# Nanobody design against a WYL domain-containing protein

The target is a WYL domain-containing protein from Eubacteriales.

Target sequence: MISSEIIKVLSDAIKLRKSVVLKYDRPGDNAKGERIGYPHALYVHTSTNNILFDLFQIQGDSSKPLVAGGDWRQFDVKYVTSIWIKGDIFNVQNGYN

Starting nanobody, numbered sequentially along the chain: QVQLVESGGGLVQAGGSLRLSCGASGTIDSSYLVGWYRQASGKQRELVASIVLGWLTFYADSVKGRFTISRDNAKNTVYLQMNSLKPEDTAVYYCKALNVNVKDAEDYWGQGTQVTVSS

The two are predicted to dock like this:
């Protein structure tokens, strides 16, 4: 996925208060599996101009074990490789399987 | 290559308004993060406002509620509407563009436009 598509998914999920499934591949980060959580904020870092978001991660891969109920994580959009709204994945209207 | 040209700066009294324009010579689509920066004399350049996707906006706390960034896709132009101007808004204002879909994208900068707010 390209960064503009990722930003749109994050913006929609924040607005609709929906969970997302994402993968994150930052150099030096060992946790490359799926992560599930609620994105709460999307912003531009004032000194670096990077686009960042805050996720309340409730499930999935993490370099440190998640606290029961979830933990706050900050991500840089440029290292997100895939993201989608979880409800859209499990609510596919064709109904099969 | 993208060339950016700022316009609309000038002298205005406190409480007044100005509208800055950032025109682009090359194609800038909604995948460009376009930001307005300002640099007051003797200070570091700071981010004022930015826009991406044509609608998703970010503002420095010092300008929230007073400044509005917008994009006119047909004119390939980004605007900064500055209302309720204060003497501390006096600076050279720069436009910057970055394609968010390009890894290690080159930053494109304008030449700057002077804004002076008198008391």
């Amino acid at each position: 996925m390209i960064s503009s598509e990722i930003i749109k998914v994050l913006s929609d999920a924040i607005k609709l208060r929906k969970s997302v499934v994402l993968k994150y591949d930052r150099p030096g980060d060992n946790a490359k599996g799926e992560r599930i959580g609620y994105p709460h904020a999307l912003y531009v870092h004032t000194s670096t101009n990077n686009i960042l978001f805050d996720l309340f991660q409730i499930q999935g891969d993490s370099s440190k074990p998640l606290v029961a109920g979830g933990d706050w994580r900050q991500f840089d959009v440029k290292y997100v490789t895939s993201i989608w709204i979880k409800g859209d994945i499990f609510n596919v209207q064709n109904g099969y399987n | 290559q993208v060339q950016l040209v700022e316009s609309g700066g000038g002298l205005v009294q406190a409480g007044g308004s100005l509208r800055l324009s950032c025109g682009a010579s090359g194609t800038i689509d909604s995948s460009y993060l376009v930001g307005w920066y300002r640099q007051a004399s003797g200070k570091q350049r700071e981010l004022v406002a930015s826009i991406v996707l044509g609608w998703l906006t970010f503002y420095a706390d010092s300008v929230k509620g007073r400044f509005t960034i917008s994009r006119d896709n047909a004119k390939n132009t980004v605007y900064l509407q500055m209302n309720s101007l204060k003497p501390e808004d006096t600076a050279v204002y720069y436009c910057k563009a970055l394609n968010v879909n390009v890894k290690d994208a080159e930053d494109y900068w304008g030449q700057g436009t002077q804004v002076t707010v008198s008391s």

All structures and binding outcomes here are computed predictions, and none is an experimental measurement.

## The three CDR loops

The first mutant, L33R+L53T in the binder's CDR1 and CDR2, is computed to be unfavorable relative to the starting design. Neither has a reliably predicted binding pose, so contacts cannot explain the difference. The starting design remains the current lead.

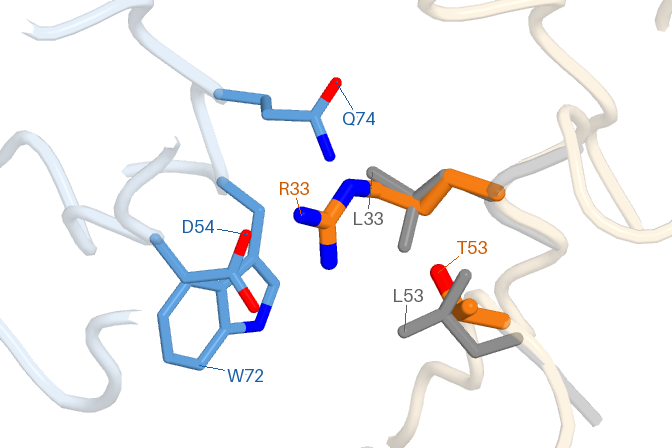
L33R+L53T near target D54, W72 and Q74, with the old binder laid onto the new pose; old side chains are gray, new ones orange and target residues blue. Only one of the repeated predictions is pictured each time, with dashes for its possible hydrogen bonds; the text goes by what most predictions agree on, which may be fewer bonds.

N101D, in CDR3, is computed to be favorable and becomes the current lead. A defined pose now appears, in which D101 rests against target I2 and S4 and hydrogen-bonds to the backbone of S3 and S4 and to the S4 side chain. These serines begin a helix, where exposed backbone NH groups and a partial positive charge probably suit a carboxylate better than a neutral amide.

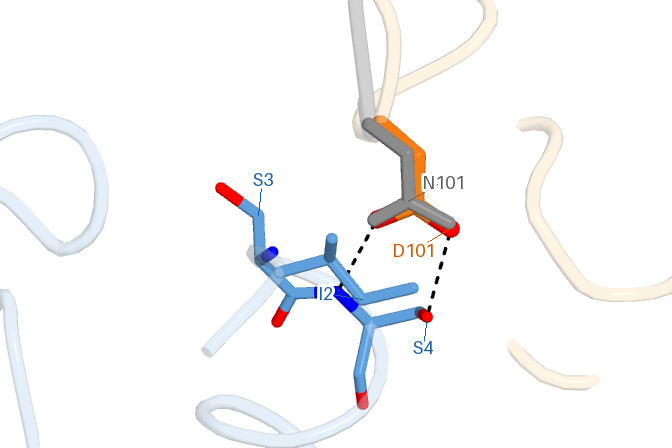
N101D with target I2, S3 and S4.

In CDR2, L53M is computed to be unfavorable. The lead's L53 lies against S4, I7 and K8 on the target helix, while the methionine mutant has no dependable placement. A more flexible side chain may hold this patch less well in the present pose.

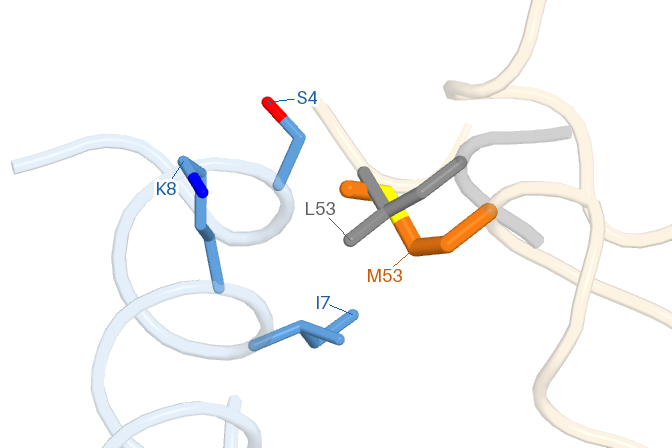
L53M with target S4, I7 and K8.

The CDR3 pair D101G+D107L is computed to be strongly unfavorable, and the pose becomes uncertain. Binder D107 only grazes target N49, so losing the hydrogen bonds of D101 is the likelier cause, although this mutant does not separate the two.

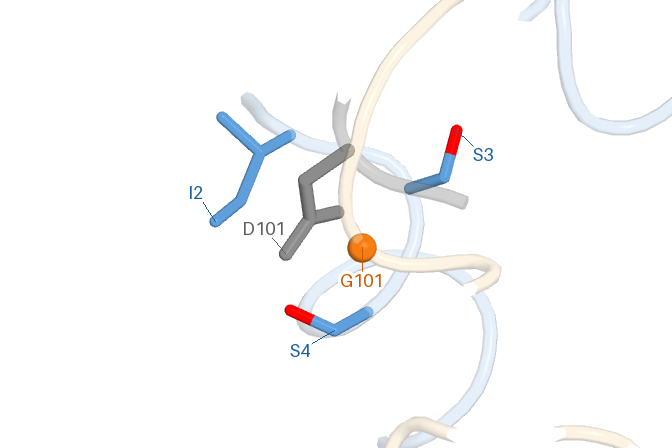
D101G with target I2, S3 and S4.

## CDR2, CDR3 and the target's strands

F58A, in CDR2, is computed to be unfavorable. The phenyl ring covers target strand residues L42, Y43 and V44. Alanine offers far less nonpolar surface, which may be why the model no longer settles on a pose.

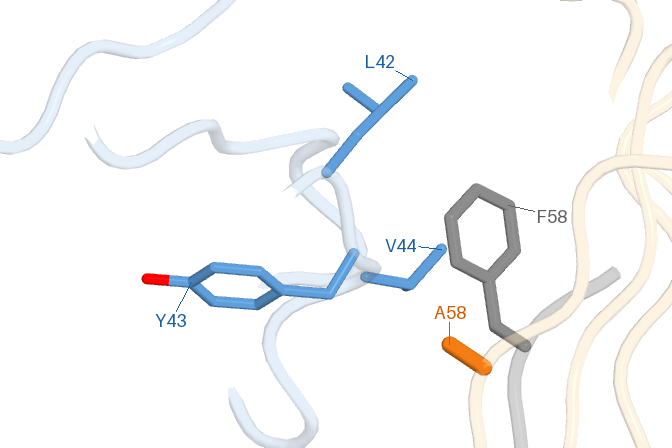
F58A with target L42, Y43 and V44.

For L56S+D101L, the computed effect is strongly unfavorable. Binder L56, in CDR2, has only glancing contact with target I7, S11 and L42, whereas D101 is hydrogen-bonded to the start of the helix. A leucine side chain cannot make those bonds, which could explain the loss of a clear pose, though the serine may contribute.

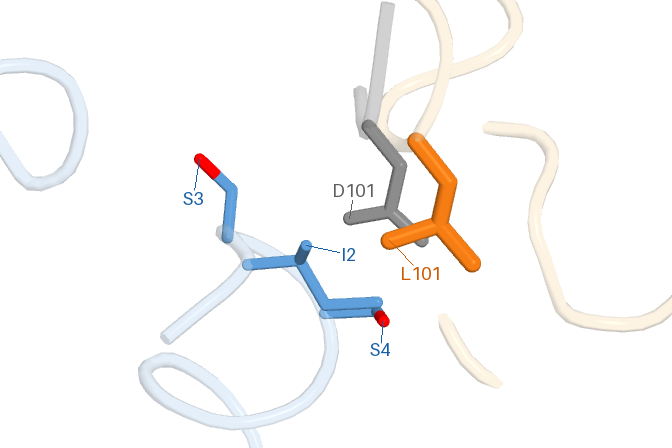
D101L with target I2, S3 and S4, the mutant laid onto the earlier design's pose.

K96N+D107Q, both in CDR3, is computed to be about neutral and is not carried forward. N96 keeps the lysine's hydrogen bond to target N49 but loses its packing there. Q107 brushes target T48 and N49, much as the aspartate brushes N49, and binder V100 gains contact with target I7. Neither original charge appears essential when both go together.

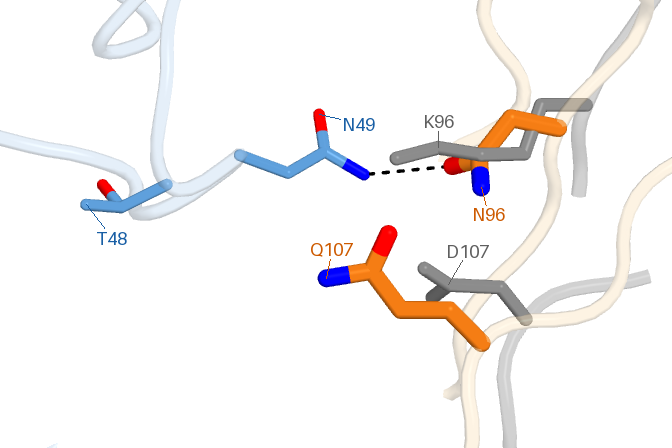
K96N+D107Q with target T48 and N49.

The CDR2 mutant S50V+L56Y is computed to be unfavorable. In the lead, binder S50 just reaches target V44, and L56 skims I7, S11 and L42. Both replacements add bulk and may crowd the surface, but the mutant's pose is too uncertain to tell.

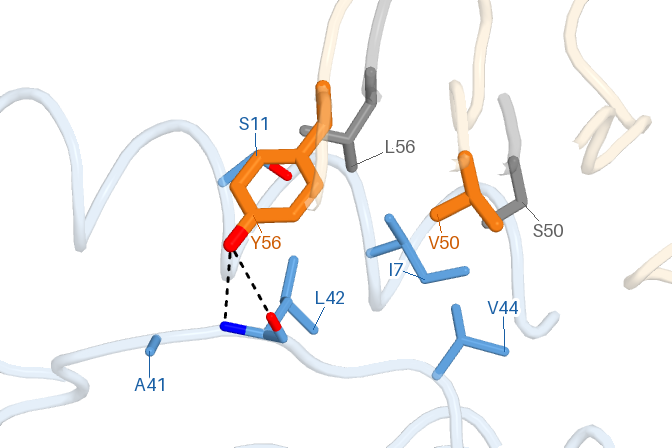
S50V+L56Y with target I7, S11, A41, L42 and V44.

## CDR1 and the surrounding interface

L33Q+F58A is computed to be strongly favorable and becomes the current lead, retaining N101D. Where binder L33 lies against target V44 and I51, glutamine keeps the I51 contact and hydrogen-bonds to both the backbone and the side chain of N49. Its amide can donate and accept hydrogen bonds, a good match for asparagine. Binder A58 keeps only V44 of the phenylalanine's partners.

The pose also shifts. Binder framework residue L47 moves from target V44 to N49, binder S50 gains a hydrogen bond to N49, and binder V52 meets I51. Meanwhile, binder L53 loses contact with target K8, and V100 with S4. Since F58A alone is unfavorable, the gain appears to need Q33, but the smaller residue at 58 may be what permits the shift.

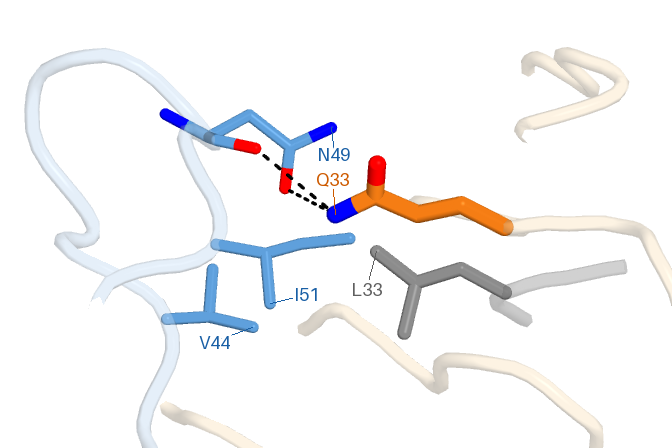
L33Q with target V44, N49 and I51.

In CDR3, V100S is computed to be strongly unfavorable. The binder's backbone hydrogen bond to target S3 survives, but the valine's packing against S3 is lost. Nonpolar bulk therefore seems to matter here in addition to the backbone bond.

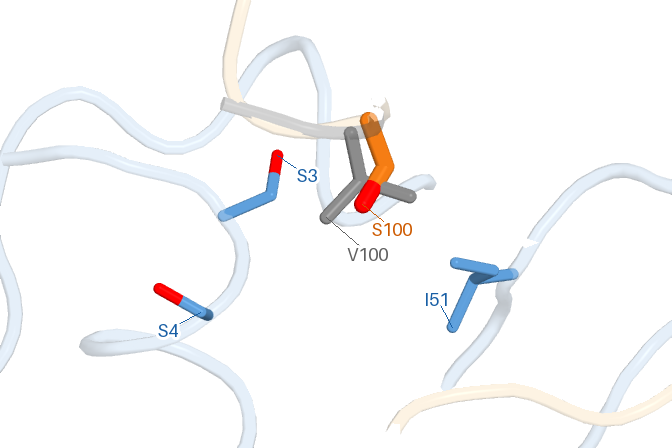
V100S with target S3, S4 and I51.

The computed result for S50Q+A58Y is strongly unfavorable. Binder S50 now hydrogen-bonds to target N49 and A58 sits against V44, and enlarging both leaves no trustworthy pose. The shifted interface may lack room for one or both larger side chains.

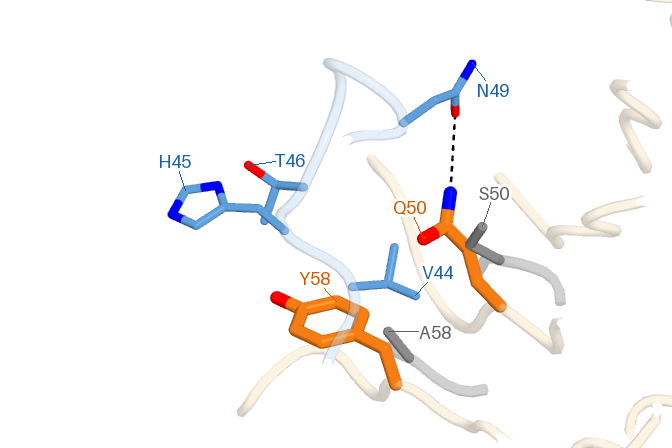
S50Q+A58Y with target V44, H45, T46 and N49.

L56W+D101E is computed to be strongly unfavorable, with the binder's placement unresolved. In the current lead, L56 lies across target L42, Y43 and V44, where tryptophan may be too large. Glutamate keeps the charge of D101, but its extra methylene could carry the carboxylate past target S3 and S4. Either replacement could be responsible.

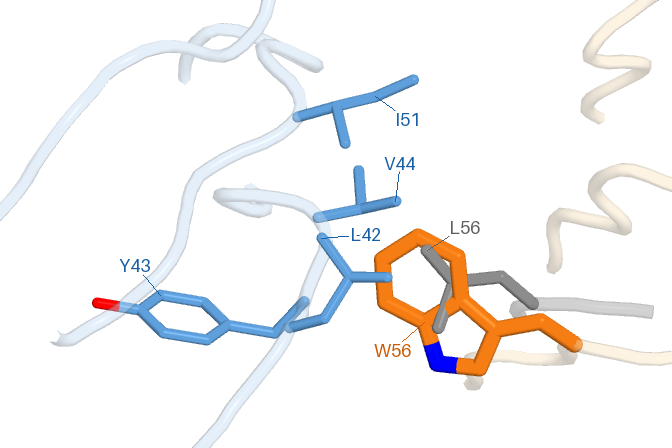
L56W with target L42, Y43, V44 and I51.

Q33L+A58I is computed to be strongly unfavorable. Restoring leucine removes the glutamine's hydrogen bonds to target N49, while isoleucine puts a branched side chain where alanine meets target V44. No clear pose remains, which fits an important role for Q33 without isolating it.

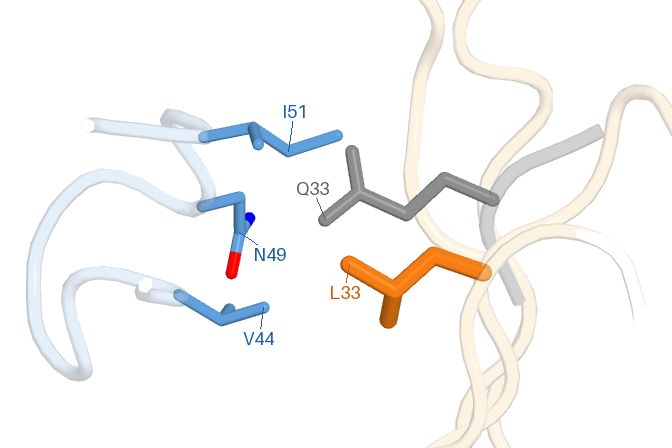
Q33L with target V44, N49 and I51.

## Around the target's N-terminal helix

D101V is computed to be strongly unfavorable. Valine is close to aspartate in size but cannot form its side-chain hydrogen bonds to target S3 and S4, and the pose is no longer well defined. Filling the space is apparently not enough.

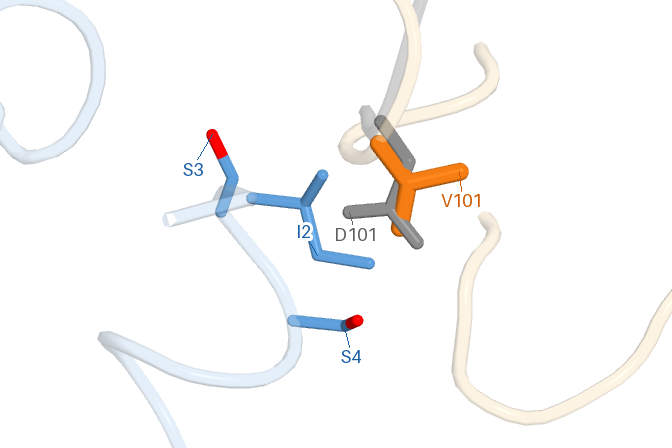
D101V with target I2, S3 and S4.

On its own, D101G is computed to be strongly unfavorable too. A pose persists, but glycine only grazes target I2 and S4, and the aspartate's hydrogen bonds are gone. Neighboring binder V100 trades its packing and hydrogen bond with target S3 for a bond between its backbone and that of S4. This suggests that D101 also helps position the loop.

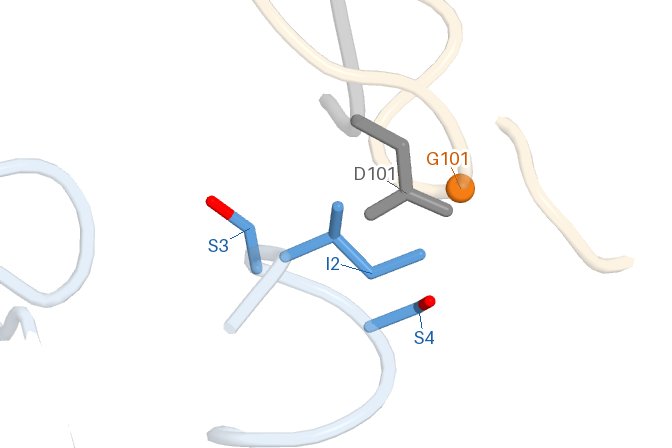
D101G with target I2, S3 and S4.

L53M+V100I is computed to be favorable and becomes the current lead. Binder M53 keeps the leucine's contacts with target S4 and I7 and also reaches K8, which the pose shift had left behind. Binder I100 keeps the backbone hydrogen bond and packing at target S3 and extends to I51. Each side chain seems to fill a little more space, though neither can be credited alone. The earlier unfavorable result for L53M suggests that its effect depends on the pose or on its neighbors.

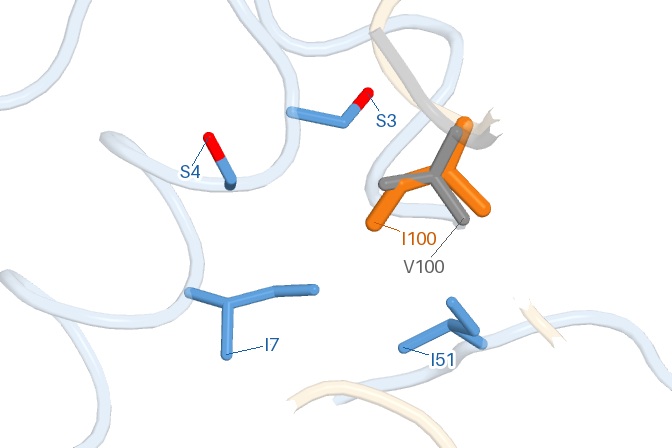
V100I with target S3, S4, I7 and I51.

V102I, in CDR3, is computed to make essentially no difference and is not kept. Neither valine nor isoleucine has a persistent contact with the target, so the added methyl group probably has nothing to engage.

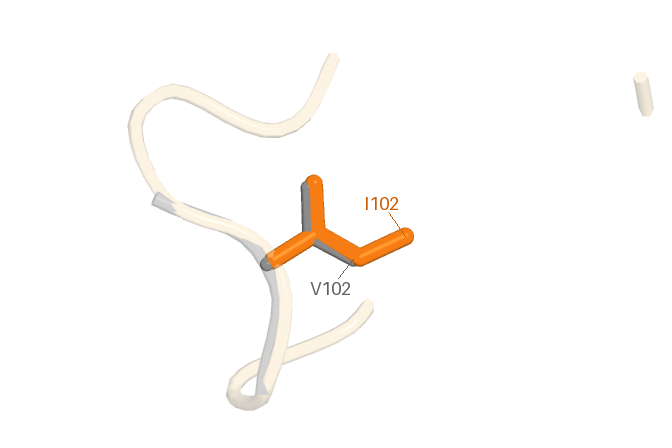
V102I, with no target residue close enough to be drawn.

## The whole interface

The best design carries L33Q+L53M+F58A+V100I+N101D. It is computed to be far more favorable than the starting nanobody, and its interface is predicted with confidence.

Final sequence: QVQLVESGGGLVQAGGSLRLSCGASGTIDSSYQVGWYRQASGKQRELVASIVMGWLTAYADSVKGRFTISRDNAKNTVYLQMNSLKPEDTAVYYCKALNIDVKDAEDYWGQGTQVTVSS

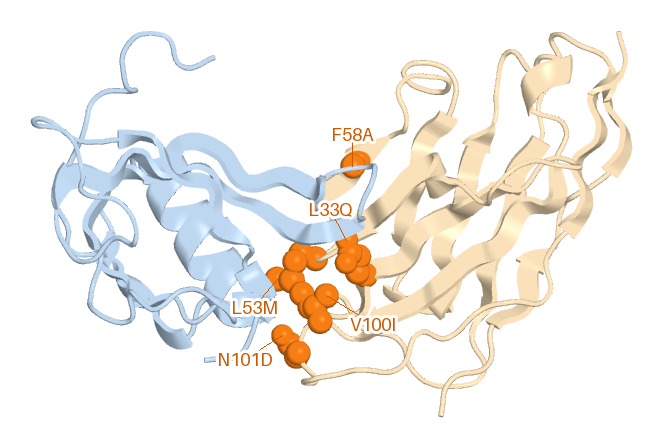
The final complex, with the target pale blue, the binder pale orange and side chains that differ from the start as orange spheres.

The predictions favor two polar anchors. At the start of the target helix, S3 and S4 are best served by a short carboxylate, binder D101. Target N49 is matched by the amide of binder Q33 and the small hydroxyl side chain of S50, with framework L47 resting against target T46 and N49.

Around these anchors, the predictions favor nonpolar side chains of fitting size. Binder I100 bridges target S3 and I51, V52 also meets I51, and M53 lies along target S4, I7 and K8. Binder W55, which no mutant alters, covers target S11 and L42, while L56 spans L42, Y43 and V44. Alanine suits binder position 58, against target V44, when Q33 is present.

The clearest things to avoid, according to the predictions, are losing the aspartate at binder position 101 and placing a small polar residue at 100. Larger side chains at 50 and 56, or at 58 in the shifted pose, also look risky, although that evidence comes only from paired replacements. Conservative or polar replacements at binder positions 96, 102 and 107 bring no computed gain in the mutants tried.